A protein surface that mixes exposed hydrophobic side chains with charges of both signs poses a double problem: a binder must cover the greasy parts while compensating every polar group it strips of water. The target here, a DsrE/DsrF-like family protein from Litorivicinus lipolyticus, offers such a surface, and the binder is a nanobody.

Target sequence: MVPLQAPSFTQLSNHNFDELSALLMRADDLARASNFSPVEPVTFVLHGDEINLFKRANYGVNQSLVDLAARLDAFKVIDVRVCETWLRDNQVAVTDLPPFVELVPFGPSFQAGLARSGAIPF

Starting nanobody: QVQLVETGGGLVQAGGSLRLSCAASGNIFRIIYMGWYRQAPGKQRELVAAIFDSGSTFYADSVQGRFTISRDNAKNAVYLQMNSLTPEDTAVYFCNAKVRGDDPRRRRPDYWGQGTQVTVSS

Here is the predicted structure of the unmutated complex.
Amino acid sequence: MVPLQAPSFTQLSNHNFDELSALLMRADDLARASNFSPVEPVTFVLHGDEINLFKRANYGVNQSLVDLAARLDAFKVIDVRVCETWLRDNQVAVTDLPPFVELVPFGPSFQAGLARSGAIPF
Amino acid sequence: QVQLVETGGGLVQAGGSLRLSCAASGNIFRIIYMGWYRQAPGKQRELVAAIFDSGSTFYADSVQGRFTISRDNAKNAVYLQMNSLTPEDTAVYFCNAKVRGDDPRRRRPDYWGQGTQVTVSS
């Protein structure tokens, strides 16, 4: 029997490329250890300028990060949740982002809700 | 919205080969990737192989080098060629597709076939 993983989430930070890549690679390593069994995904709550790493216009520079996130999302290893308030405040349309992201109304309150429901920091 | 139909399962002796097929129909223009999972009795469903619309492939470590996923875009089908089968490959094999949803605030839908039994005898 494969043990269940506890739900987890990324802490709010203005991650740069290397920091976010490291978190994605850590999630990938854990998923490989479980043979990608569909269990509780790691929720990546994106808020602030880190969202720009995922913009379609930046794909040529950020391809390795975005492709890894796409694969991990497809395999239910991660859930990428993007702050709609930030998008609105910065005039970014959801169509400027990859199709695998999902919107939340406000990233900080969404993350606080995860913590209150028992999810732990990743 | 997307229907997946698997064929090609069956009983085979160890060392043998099988080819699984999965035909997709419906709103196929929104498919992000297609892949195969398997579930043995008493175990969690696990990833076997996937192919993205870019043509990139991914394989679980346990099947790397023995299984090959491929796609026929004209037929909207994916195939899993399974060689050098062992009894540990015995499972129900499920075709899976992940699609881009109409509303980015909602979780993107996954679609699954009914599964096809593969039994590898020693």
């Amino acid at each position: 029997m494969v043990p269940l993983q506890a739900p987890s989430f990324t802490q709010l930070s203005n991650h740069n490329f290397d920091e976010l890549s490291a978190l994605l690679m850590r999630a990938d390593d854990l998923a490989r250890a479980s043979n990608f069994s569909p269990v509780e995904p790691v929720t990546f709550v994106l808020h602030g300028d880190e969202i720009n790493l995922f913009k379609r216009a930046n794909y040529g520079v950020n391809q390795s990060l975005v492709d890894l996130a796409a694969r991990l999302d497809a395999f239910k290893v991660i859930d990428v949740r993007v702050c709609e308030t930030w998008l609105r405040d910065n005039q970014v349309a959801v169509t400027d982002l990859p199709p695998f992201v999902e919107l939340v109304p406000f990233g900080p309150s969404f993350q606080a809700g995860l913590a209150r429901s028992g999810a732990i920091p990743f | 919205q997307v229907q997946l139909v698997e064929t090609g399962g069956g009983l085979v002796q160890a060392g043998g080969s099988l080819r699984l097929s999965c035909a997709a129909s419906g709103n196929i223009f929104r498919i992000i990737y297609m892949g195969w999972y398997r579930q043995a009795p008493g175990k969690q469903r696990e990833l076997v192989a996937a192919i993205f619309d870019s043509g990139s492939t991914f394989y679980a470590d346990s099947v790397q080098g023995r299984f090959t996923i491929s796609r026929d875009n004209a037929k909207n089908a994916v195939y899993l060629q399974m060689n050098s089968l062992t009894p540990e490959d015995t499972a129900v094999y499920f075709c899976n597709a992940k699609v881009r949803g109409d509303d980015p605030r909602r979780r993107r839908p996954d679609y699954w076939g009914q599964g096809t039994q593969v039994t590898v005898s020693s």

Residues are numbered sequentially along each chain, not by an antibody scheme. All structures and outcomes are computed predictions, untested by experiment. Each variant is built from, and compared with, the best design so far, called the parent sequence.

The first variant, Arg30→Ile/Asp53→Leu, ranks better than the start and becomes the parent sequence. The starting nanobody cannot be placed reliably on the target, whereas this one can. Two charged residues, in the binding loops CDR1 and CDR2, turn hydrophobic, but neither holds a consistent contact, so the interface does not explain the gain.

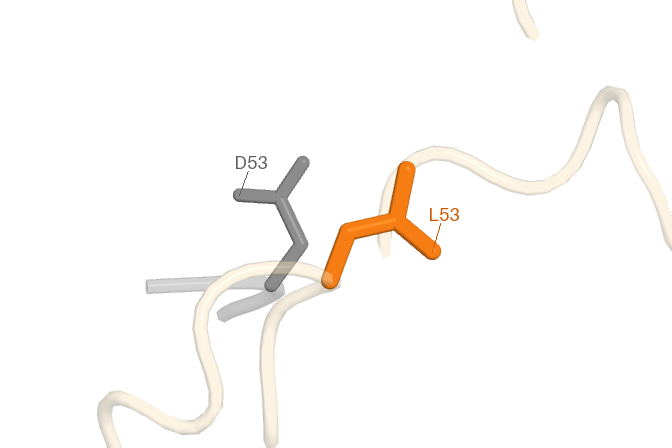
Asp53→Leu, with the old side chain gray and the new one orange; target residues, blue in close-ups, are too distant to be drawn here. The close-ups each come from a single predicted structure, whose polar contacts are dashed; the text goes by what most predictions agree on, which may be fewer bonds.

With Ala50→Ser, computed binding goes down sharply. Ala50, in CDR2, rests against Phe75 on a target helix, and with serine no convincing complex forms. The added hydroxyl probably lands in a snug, nonpolar spot where it sheds water without gaining a partner.

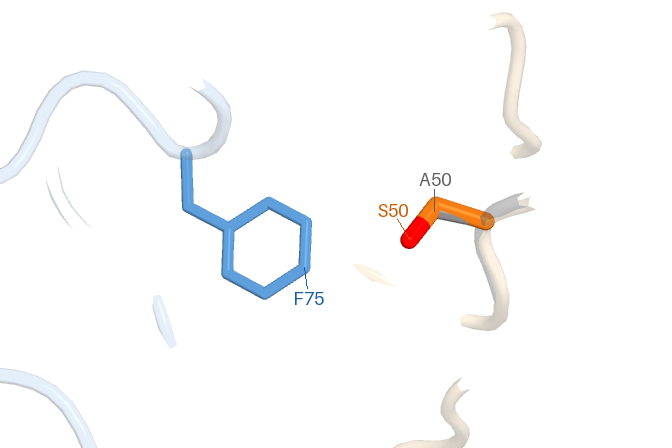
Ala50→Ser, overlaid on the parent's pose beside target Phe75.

Tyr33→Glu/Arg100→Lys/Pro104→Lys is strongly disfavored by the calculation. In the parent, Tyr33 of CDR1 lies against target Ala74 and hydrogen bonds to its backbone and to target Lys76. In CDR3, Arg100 touches target Pro99, while Pro104 meets target Val94 and Leu103. The variant has no dependable placement. Putting charges at two packing positions may be costly, but the three effects cannot be separated.

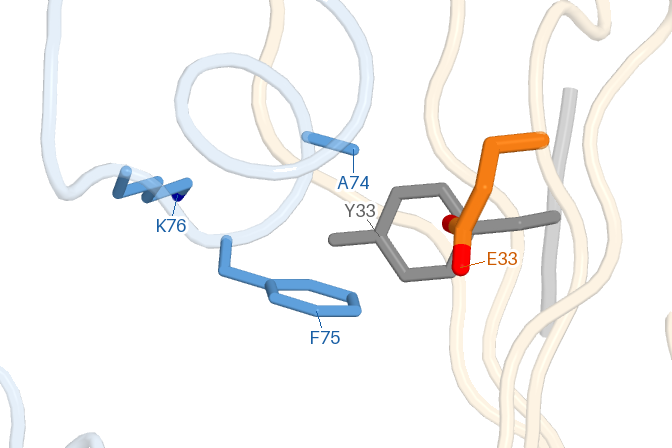
Tyr33→Glu with target Ala74, Phe75 and Lys76.

Ile32→Leu is predicted to be beneficial and is kept. Isoleucine at this CDR1 position has no lasting contact, whereas leucine reaches Pro99 and Phe100 in a target loop. Elsewhere, binder Phe52 gains contact with target Arg71, and binder Tyr37 loses a hydrogen bond to target Lys76. Since the two side chains are isomers, shape is the likely cause: leucine branches farther from the backbone.

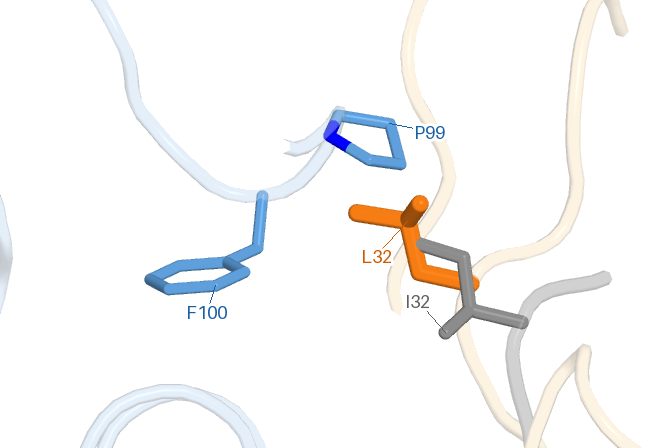
Ile32→Leu with target Pro99 and Phe100.

For Pro104→Leu/Arg105→Ser/Asp110→Ser, the predicted effect is large and negative. The parent's CDR3 forms salt bridges from Arg105 to target Glu84 and from Asp110 to target Lys76, and Pro104 shares a backbone hydrogen bond with Leu103 on a target strand. Removing both charges along with proline's rigidity plausibly explains why the variant finds no clear position.

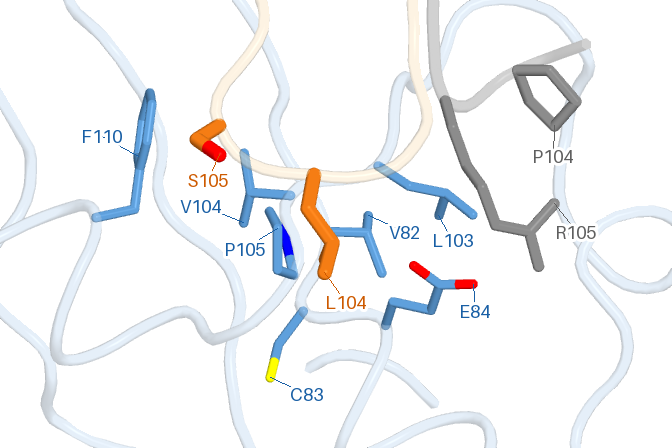
Pro104→Leu and Arg105→Ser, overlaid on the parent's pose near target Glu84, Leu103 and their neighbors.

Tyr33→Leu/Asp110→Gly ranks far worse. Both original residues engage target Lys76, one by a hydrogen bond and the other by a salt bridge. Neither new side chain can do so, which may be why the modelled complex becomes unreliable.

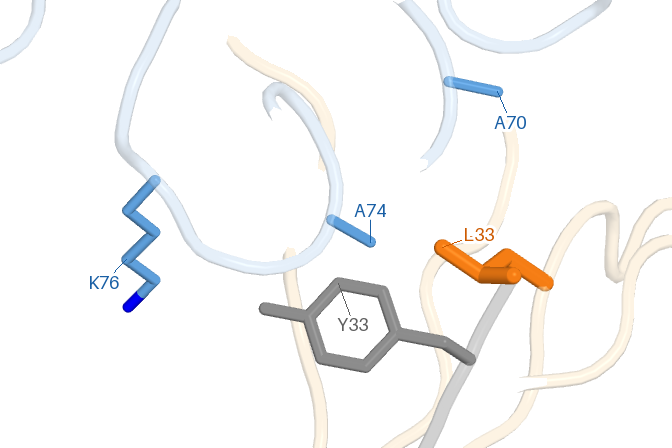
Tyr33→Leu with target Ala70, Ala74 and Lys76.

Asp110→Glu, on its own, is predicted to be deleterious. Glutamate keeps the salt bridge to target Lys76 but loses aspartate's packing against it. The binder also gives up framework contacts with target Ser37 and Pro38, while gaining others at target Pro99 and Asp73. One extra methylene seems to shift the fit, even though the charge is conserved.

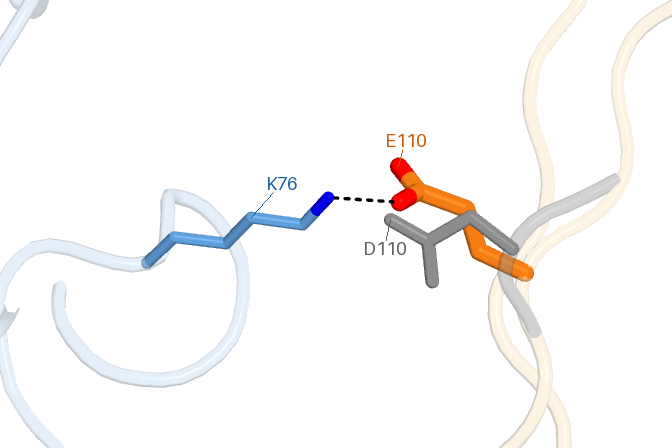
Asp110→Glu beside target Lys76, with the parent overlaid on the variant's pose.

Computed binding drops steeply with Leu32→Ile/Tyr33→Phe/Pro104→Asn. No trustworthy complex remains. The variant undoes the favorable leucine, deletes the tyrosine hydroxyl available for hydrogen bonds to target Ala74 and Lys76, and puts a polar amide where proline meets target Val94 and Leu103. Any of these could contribute.

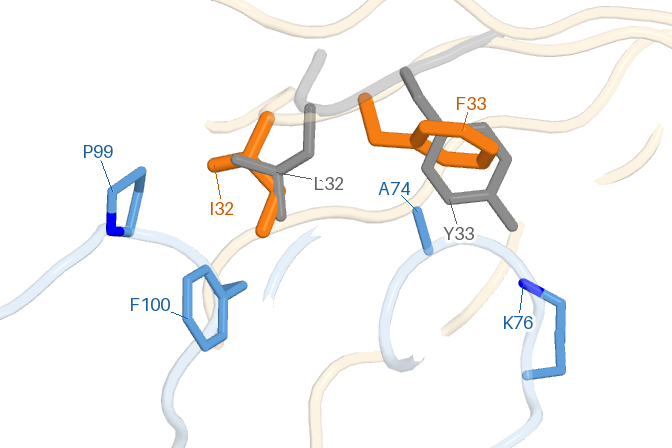
Tyr33→Phe and Leu32→Ile with target Ala74, Lys76, Pro99 and Phe100.

The calculation heavily disfavors Pro104→Phe/Asp110→Gln. Phenylalanine is hydrophobic, but may be too bulky for proline's place against target Val94 and Leu103, and neutral glutamine cannot form the salt bridge to target Lys76. With both present, the binder's position is uncertain.

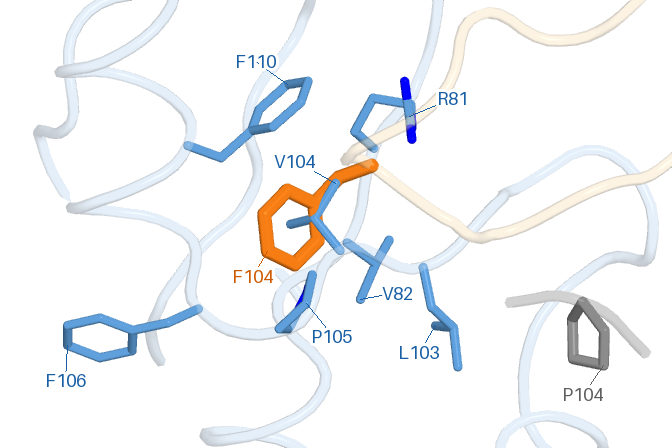
Pro104→Phe, overlaid on the parent's pose near target residues including Val82, Leu103 and Phe106.

Tyr33→Arg/Arg105→His has a strongly negative predicted effect. Arginine at 33 would bring a positive charge near target Lys76, while histidine at 105, shorter and mostly neutral, is a poor partner for target Glu84. Either mismatch might account for the lack of a well-defined complex.

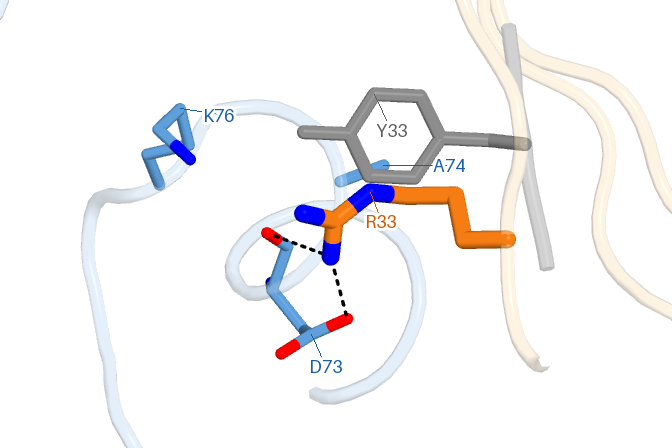
Tyr33→Arg with target Asp73, Ala74 and Lys76.

Tyr33→Asp/Phe52→Gln/Phe58→Arg ranks much worse than the parent sequence. In the parent's CDR2, Phe52 covers target Arg71, Ala74 and Phe75, and Phe58 covers target Phe36, Arg71 and Phe75. Exchanging three aromatic rings for polar groups probably dismantles the packing over this helix, and no credible binding mode emerges.

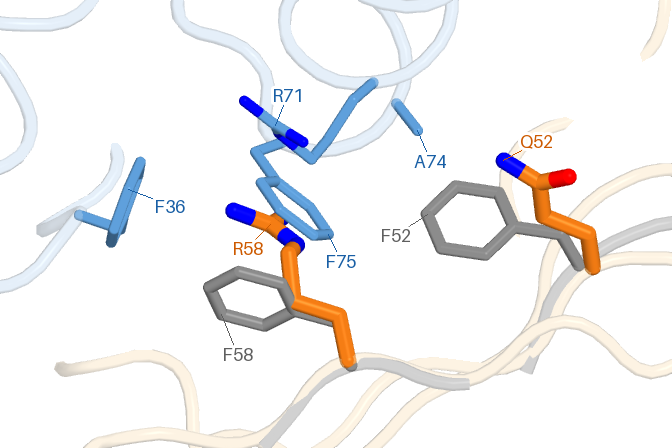
Phe58→Arg and Phe52→Gln, overlaid on the parent's pose with target Phe36, Arg71, Ala74 and Phe75.

With Lys98→Gly/Arg108→Lys/Pro109→Tyr, computed binding goes up, and all three CDR3 changes carry forward. Arg108 only grazes target Glu102, but Lys108 forms a salt bridge with target Asp73, lies against target Phe100 and hydrogen bonds to its backbone. Gly98 and Tyr109 make no persistent contact, though removing Lys98 from beside target Asp73 may clear the way. Binder Leu53 and Arg100 also gain contacts with target Pro99, as framework contacts with target Ser37 and Pro38 disappear. Lys108 is an appealing explanation, but it is not tested alone.

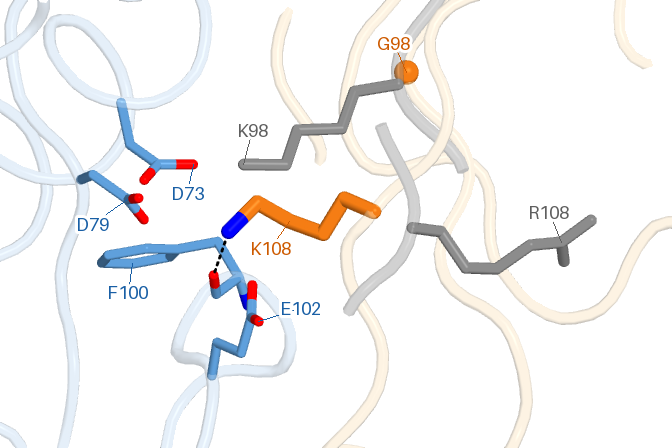
Arg108→Lys and Lys98→Gly with target Asp73, Asp79, Phe100 and Glu102.

Phe29→Tyr/Gly101→Ser/Asp110→Glu is favored by the calculation and becomes the parent sequence. Positions 29 and 101 have no stable target contact before or after, and Glu110 retains the bridge to target Lys76. Binder Lys108 adds contacts with target Glu102, while binder Arg100 loses a hydrogen bond to the backbone of target Val101. Asp110→Glu ranks worse alone in an earlier parent, so either its effect depends on context or its companions outweigh it.

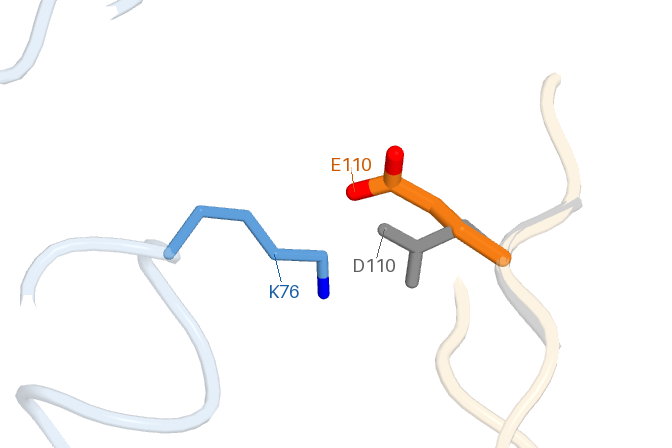
Asp110→Glu with target Lys76.

Arg105→Trp/Lys108→Asn is predicted to be severely deleterious. The changes remove the positive charges that pair with target Glu84 and Asp73, and the nanobody no longer settles into a reliable position. CDR3 probably depends on these anchors, although tryptophan's bulk could also interfere.

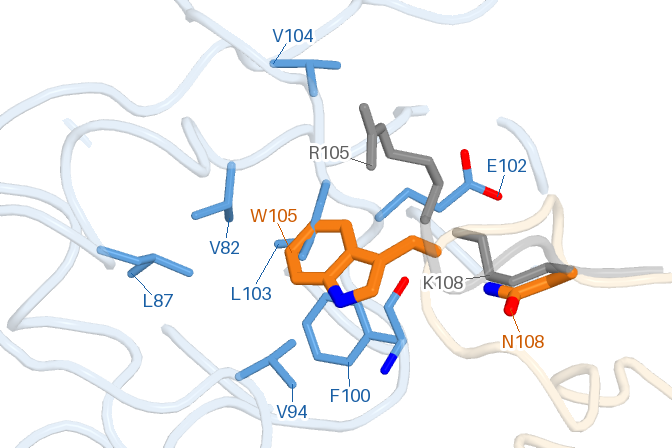
Arg105→Trp and Lys108→Asn, overlaid on the parent's pose near target residues including Val94, Phe100, Glu102 and Leu103.

For Leu32→Val/Lys108→Asn, the predicted effect is negative. The shorter valine still touches target Pro99 but misses Phe100, and Asn108 merely brushes the target where lysine makes a salt bridge and hydrogen bonds. Binder Tyr33 loses its bond to target Lys76, and new hydrogen bonds from binder Ser54 and Arg100 apparently fail to compensate. Since a complex survives with Asn108 here, Trp105 likely contributes to the previous variant's larger drop.

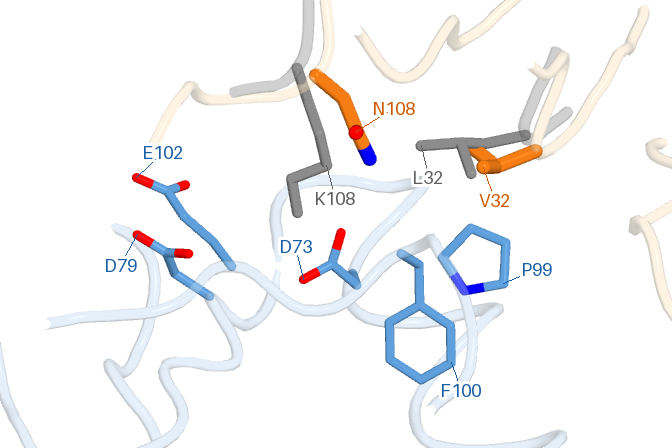
Lys108→Asn and Leu32→Val with target Asp73, Asp79, Pro99, Phe100 and Glu102.

Val99→Ile/Asp102→Pro ranks better, and both changes are kept. Neither CDR3 position consistently touches the target before or after, so contacts offer no explanation. Proline might stiffen the loop in a useful shape, but that is conjecture.

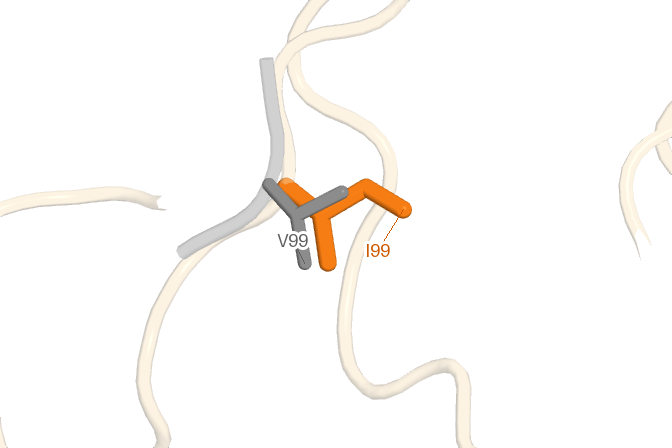
Val99→Ile, with no target residue near enough to be drawn.

This last variant is the best overall, ranking far above the start with a confidently predicted interface.

Final nanobody: QVQLVETGGGLVQAGGSLRLSCAASGNIYIILYMGWYRQAPGKQRELVAAIFLSGSTFYADSVQGRFTISRDNAKNAVYLQMNSLTPEDTAVYFCNAGIRSPDPRRRKYEYWGQGTQVTVSS

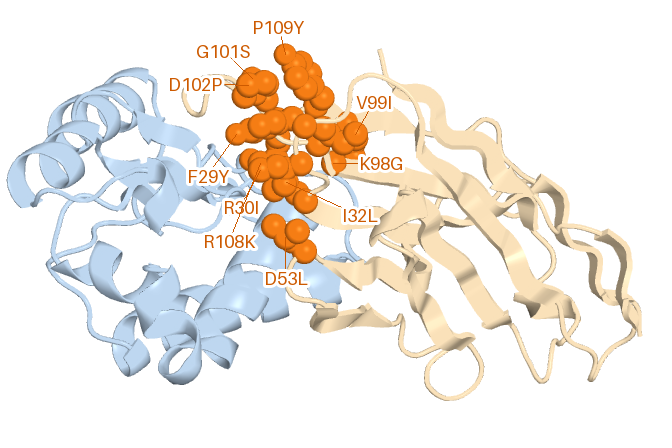
The final complex, with the target pale blue, the binder pale orange and side chains that differ from the start as orange spheres.

The predictions favor a binder that covers two hydrophobic patches. Over the target helix bearing Ala74 and Phe75, they favor aromatic Tyr33, Phe52 and Phe58 with a small, nonpolar Ala50, joined by framework Leu47. At target Pro99 and Phe100, leucine is preferred at binder position 32, with Ile30 and Leu53 also reaching the proline.

In CDR3, the favored design sets compact Pro104 against target Val94 and Leu103 and matches the surrounding charges. Arg100 pairs with target Glu102, Arg105 with target Glu84, Arg107 (never varied) with target Asp79 and Glu102, and Lys108 with target Asp73 and Glu102. An acidic residue at 110 answers target Lys76.

The clearest things to avoid, from single changes, are serine at binder position 50 and isoleucine at 32. The calculation also disfavors every variant that replaces Tyr33 or Pro104, strips the CDR2 rings, or neutralizes position 105, 108 or 110, although that evidence comes entirely from combined changes.